# Substitutions in a minibinder for ribosomal protein bS6

The target, small ribosomal subunit protein bS6 from Chloroflexota: MRVRNYELMYIIDPRAGGDEEYAAITDRVNGFITSAGATIADGEPLAPTGRRKLAYPIRHNSQDLTEGFYVFSQFQAEPQQIRVIERDIKLTESIMRYLLTVNE

The starting binder, 73 residues long: QEESLLEKIMRMIAYMEITDELLAEGVSDEEAKKRIKERLKGYSPKIIRRGFKIFRAARRGNATGTVEDDDDQ

The site lay across the target's β-sheet, where M9, I11, Y70, F72 and L99 formed a hydrophobic patch bordered by E7, R52 and R97. The binder rested its first helix there, using L5, I9, M12, I13, Y15 and M16. Near its C-terminus, a short strand made a backbone hydrogen bond from G65 to target L100. Every structure and outcome described here was computed, and none was measured.

## Trial 1: M12L+R50K

M12L+R50K left the design about as likely to bind, by the model, and the start remained the running best. Leucine still met target E7, M9 and F72 but fell short of L8 and L99. Lysine, in the third helix, preserved arginine's hydrogen bond to the backbone of target V102.

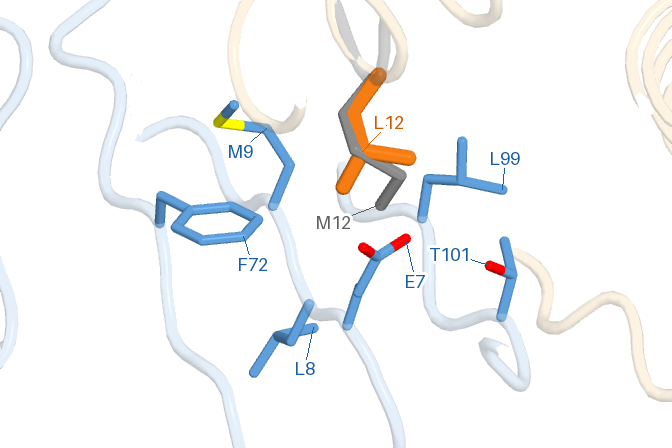
M12L is shown with the old side chain gray, the new one orange, and target residues including E7, M9, F72 and L99 blue. Dashes in these pictures mark polar contacts in a single prediction; the text follows the consensus of the predictions, so the two can differ.

## Trial 2: I9L+M16L

I9L+M16L was inferior by the score and was dropped. Binder position 9 shifted from target F72 to M9. M16 had spread over target M9, I11, R97, Y98 and L99, whereas the shorter, branched leucine reached only M9 and R97. That thinner packing may explain the result, though either substitution could have contributed.

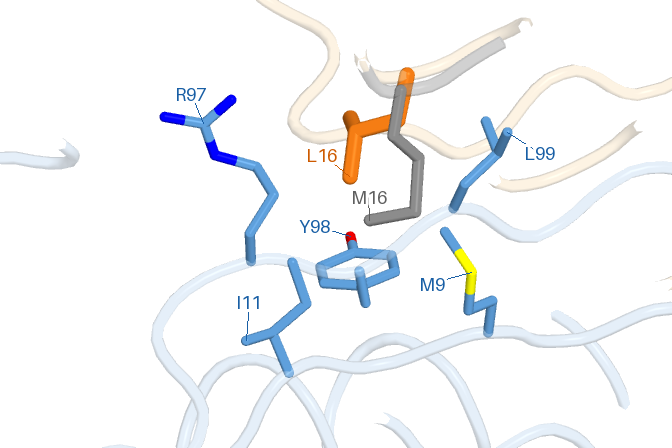
M16L is shown against target M9, I11, R97, Y98 and L99.

## Trial 3: T64N+G65A

With T64N+G65A, the design was more likely to bind, by the model, and became the running best. Where threonine had only grazed the surface, asparagine lay against target R97 and Y98 and hydrogen-bonded to the Y98 backbone. A65 paired with the backbones of target Y98 and L100, and binder V67 with target V102. Together the substitutions appeared to seat the binder's strand more fully along the sheet's edge.

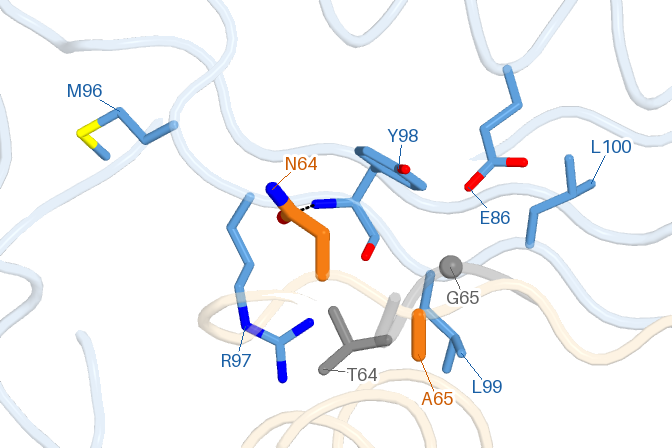
T64N+G65A is shown beside target R97, Y98, L99 and L100.

## Trial 4: E17A+A24Q+A65V+D70R

The score rated E17A+A24Q+A65V+D70R inferior, so it was set aside. Two salt bridges disappeared, from binder E17 to target R52 and from binder D70 to target R4, and Q24 only skimmed target Y56. V65 retained both backbone pairings and added contact with target L99, so the visible losses lay elsewhere.

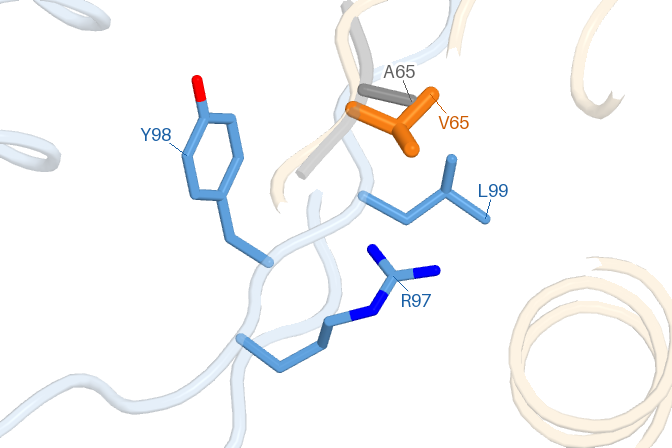
A65V is shown with target R97, Y98 and L99.

## Trial 5: I13M+A63N

I13M+A63N came out about level by the score and was not retained. Methionine covered target M9, R52 and Y70 as isoleucine had, suggesting some freedom at this helix position. In the loop, N63 exchanged packing against target R97 for a hydrogen bond from its own backbone.

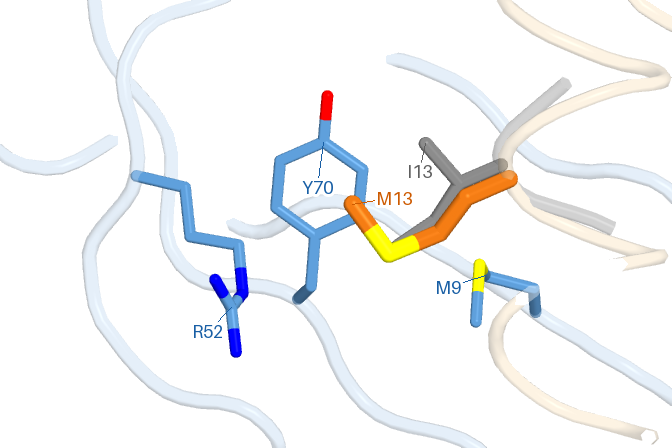
I13M is shown against target M9, R52 and Y70.

## Trial 6: E68L

E68L was superior by the score and was carried forward. Just past the binder's strand, leucine kept the contact with target I82 and gained a hydrogen bond from its backbone to target Y6, while binder V67 settled against target T101. A nonpolar side chain probably suited the neighbouring isoleucine better than a carboxylate did.

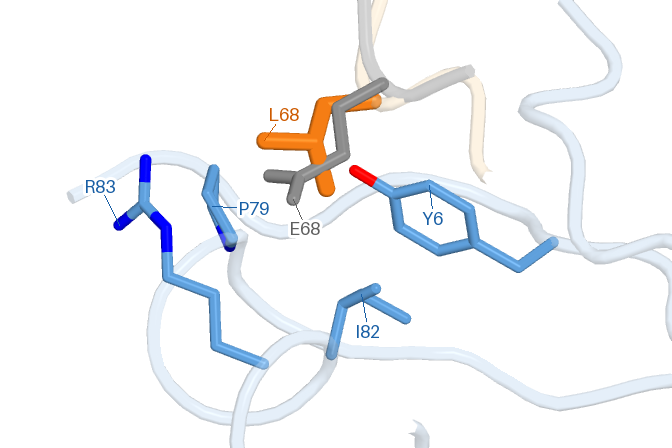
E68L is shown among target Y6, P79, I82 and R83.

## Trial 7: M12W+D69Q

M12W+D69Q made binding far less likely, by the model, and was discarded. Tryptophan retained most of methionine's neighbours, losing target L8 and hydrogen-bonding to target E7, while Q69 reached target I82. Contacts also shifted around binder A63 and N64. These changes hardly explain so large a fall, although the bulky indole may have fitted poorly beneath the helix.

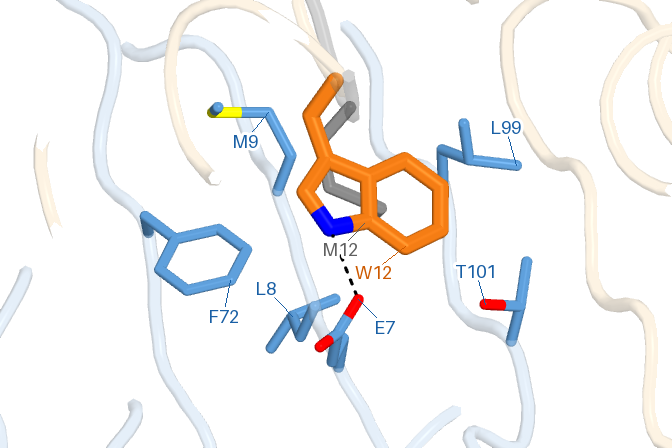
M12W is shown over target E7, L8, M9, F72, L99 and T101.

## Trial 8: M16F

M16F proved inferior by the score, and methionine stayed. The ring touched the same target residues, but binder M12 lost target L8 and binder L68 lost its bond to target Y6, even as other contacts formed. A rigid ring may have forced small adjustments that flexible methionine did not require.

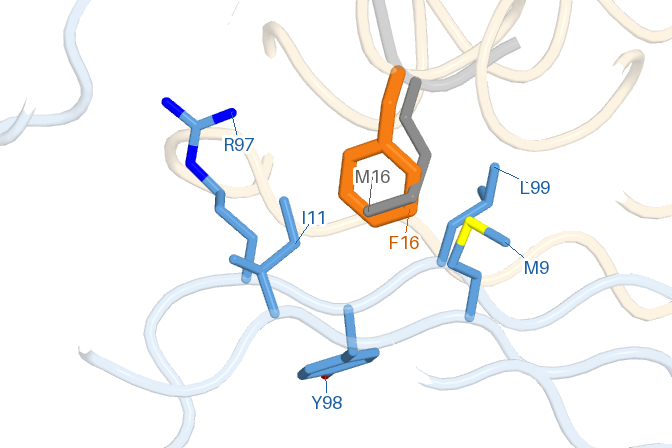
M16F is shown against target M9, I11, R97, Y98 and L99.

## Trial 9: M12F+D70E

By the model, M12F+D70E was less likely to bind, and it was not kept. Phenylalanine lost target L8, but so had leucine in trial 1 without a net penalty, making aromatic bulk the more plausible problem. Binder E70 also approached target E104, so repulsion between carboxylates offered a second explanation.

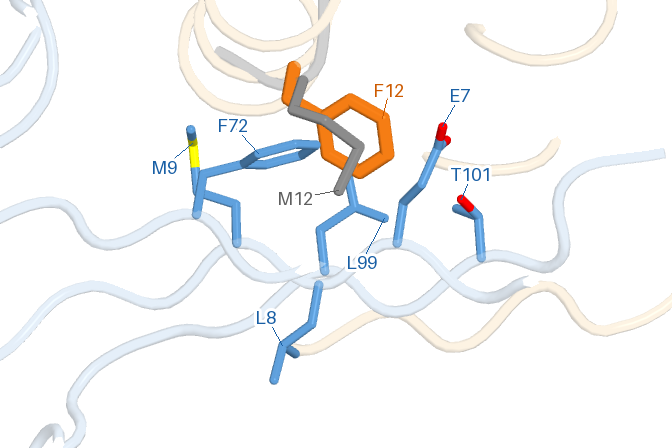
M12F is shown with target E7, L8, M9, F72, L99 and T101.

## Trial 10: M12F+M16L

M12F+M16L was far inferior by the score and went no further. F12 touched target M9, I11 and L99, having left E7, L8, F72 and T101, and L16 retained only target R97. Binder K8, I9 and I13 lost contacts too. Replacing both methionines apparently disturbed how the whole helix lay on the sheet.

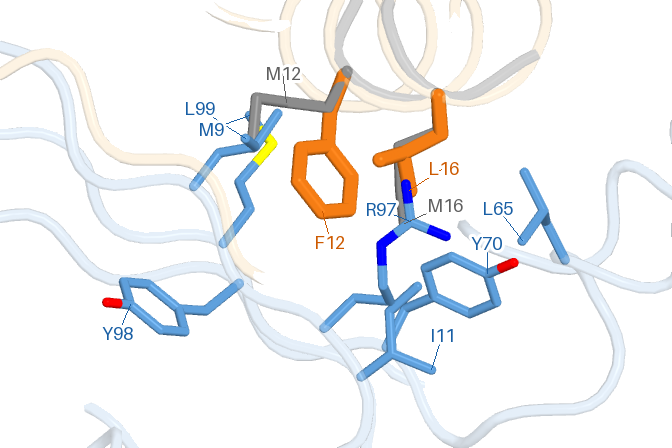
M12F+M16L is shown near target M9, I11, R97 and L99, with the old binder superposed on the new pose.

## Trial 11: D20N+A65L+V67A+L68D

The model made D20N+A65L+V67A+L68D less likely to bind, leaving the running best unchanged. L65 lost its pairing with target Y98, A67 had no lasting contact, and D68 gave up target Y6 and I82. On the helix, N20 replaced the salt bridge to target R97 with a hydrogen bond to the target Y56 backbone. Partial unzipping of the strand seemed the likeliest cause.

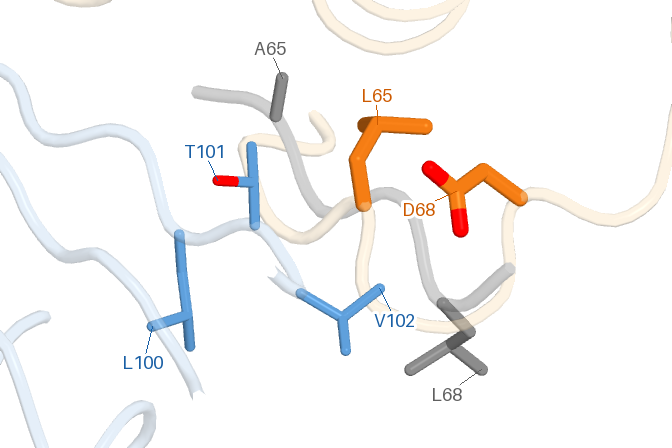
A65L+L68D is shown beside target L100, T101 and V102, with the old binder superposed on the new pose.

## Trial 12: K8A

K8A made little difference by the score and was not adopted. Alanine still rested on target F72 but could not hydrogen-bond to target Q74, suggesting that this bond near the start of the helix contributed little.

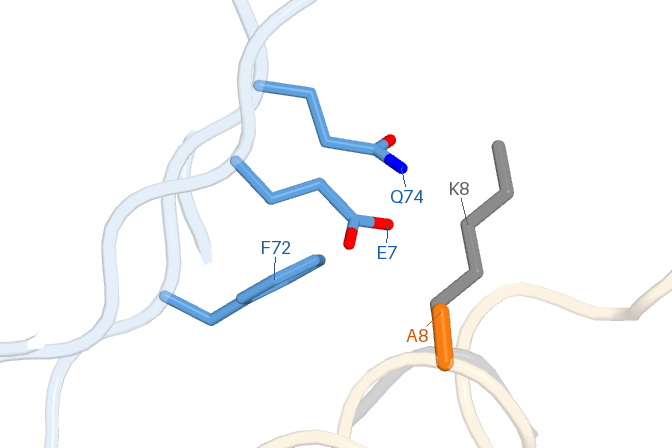
K8A is shown near target E7, F72 and Q74.

## Trial 13: E17D+D20N+A63G+D69S

E17D+D20N+A63G+D69S was more likely to bind, by the model, and took over as the running best. D17 traded the salt bridge with target R52 for a hydrogen bond to target Y70, and N20 lost the bridge to target R97. G63 loosened from target R97, and position 69 stayed peripheral. Meanwhile binder M10 and I13 gained packing against target P48. A better-seated helix may have outweighed the lost charge pairs, but no single substitution can be credited.

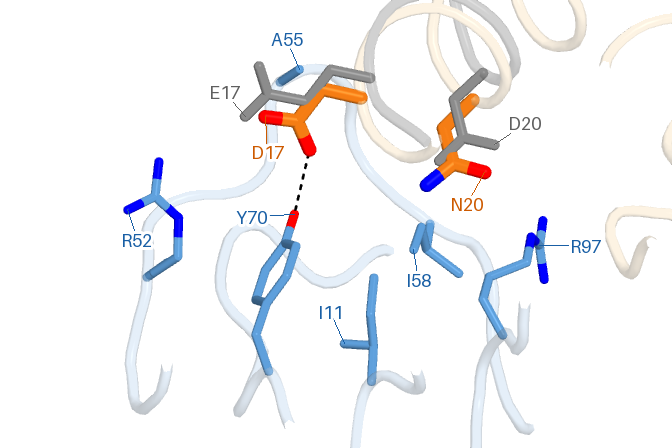
E17D+D20N is shown among target R52, A55, Y70 and R97.

## Trial 14: N64T

The reversion N64T was inferior by the score, so asparagine remained. Threonine made the same packing contact and hydrogen bond with target Y98, leaving no local explanation. Farther away, binder M10 and I13 lost target P48, while D17 formed a salt bridge with target R52.

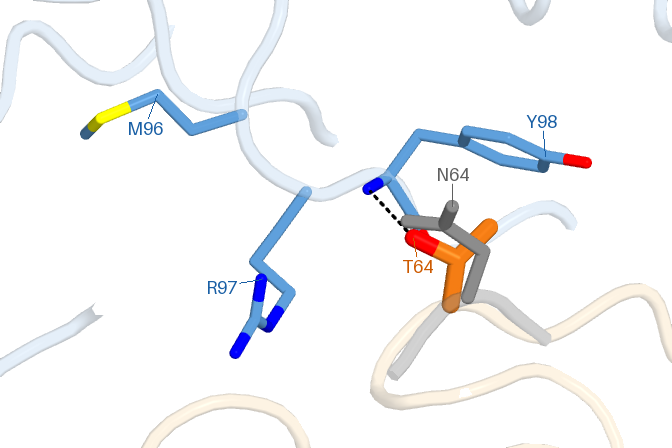
N64T is shown beside target M96, R97 and Y98.

## Trial 15: R11W+I13V+Y15W+N64Y

R11W+I13V+Y15W+N64Y was far less likely to bind, by the model, and was rejected. W11 forfeited the salt bridge to target E7 and found no stable partner, V13 lost target P48 and R52, and W15 stayed on target L99. Y64 hydrogen-bonded to the backbone of target I95 instead of Y98. With helix and loop both altered, the cost could not be apportioned.

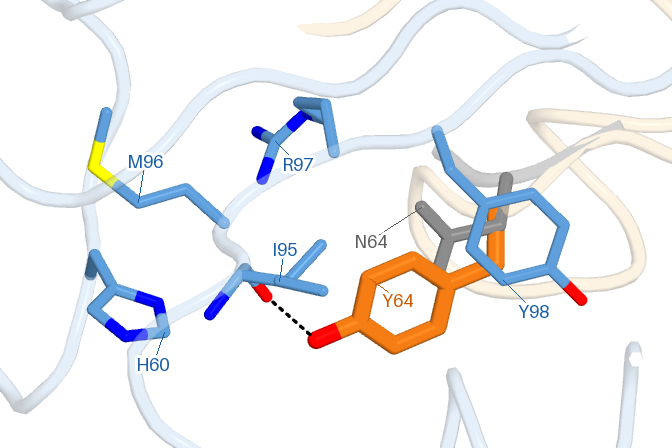
N64Y is shown with target H60, I95, M96, R97 and Y98.

## Trial 16: I13V+D17S+N62Q+D70E

I13V+D17S+N62Q+D70E was roughly equal by the score and did not replace the running best. V13 kept only target M9, S17 lost the bond to target Y70, and Q62 and E70 had little or no contact. Gains elsewhere, including binder L68 against target Y6, may have compensated. Valine alone therefore seemed unlikely to explain trial 15.

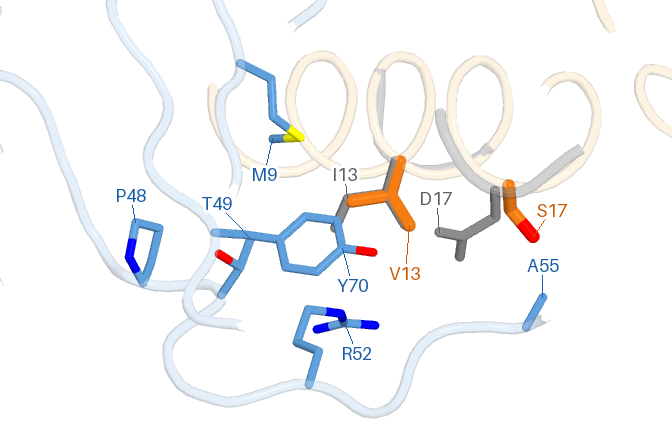
I13V+D17S is shown against target M9, P48, R52, A55 and Y70.

## Trial 17: A65E

A65E was inferior by the score and was dropped. Glutamate kept the backbone bond to target L100 but lost that to Y98, as leucine had in trial 11. Alanine and valine had held both, so longer side chains may have interfered with strand pairing.

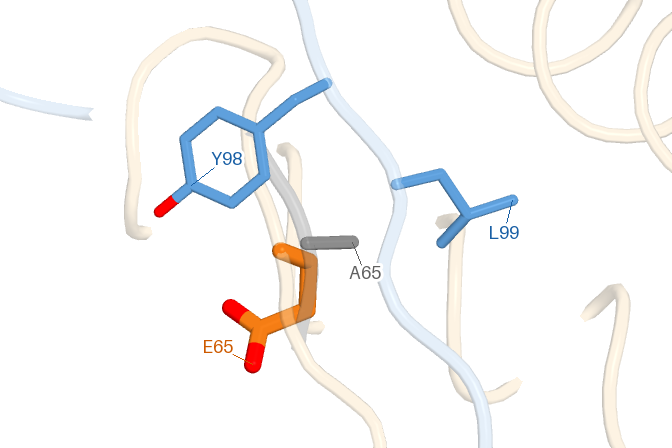
A65E is shown next to target Y98 and L99.

## The final design and what the target wants

The overall best came from trial 13 and carried E17D+D20N+A63G+T64N+G65A+E68L+D69S. It was far superior to the start by the score, with a confidently predicted interface.

Its sequence: QEESLLEKIMRMIAYMDITNELLAEGVSDEEAKKRIKERLKGYSPKIIRRGFKIFRAARRGNGNATVLSDDDQ

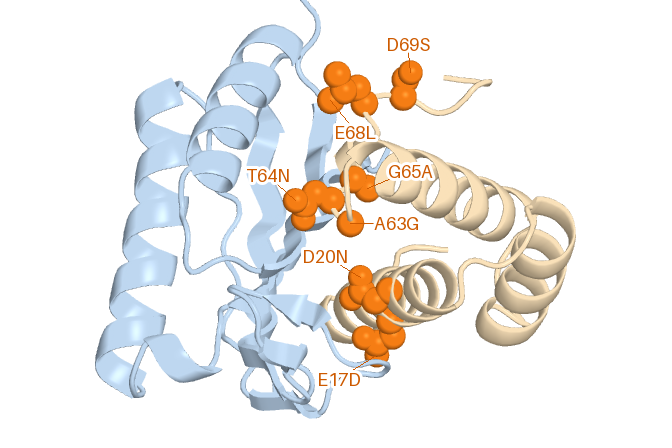
The final complex is shown with the target pale blue, the binder pale orange, and side chains that differ from the start as orange spheres.

The predictions favored a hydrophobic helix face over target M9, F72 and L99, centred on flexible methionines at binder positions 12 and 16 and flanked by L5, I9, I13 and Y15. Designs with leucine at 12, or methionine or valine at 13, held level. Neither the hydrogen bond from binder K8 nor the salt bridges from positions 17 and 20 appeared essential.

They also favored a binder strand paired with target Y98, L100 and V102, with asparagine at 64, a small alanine at 65, valine retained at 67, and nonpolar leucine at 68 against target I82. They argued against phenylalanine at 16 and glutamate at 65. Aromatics at 12, leucine at 16, tyrosine at 64 and aspartate at 68 also looked best avoided, although these were tested only alongside other substitutions.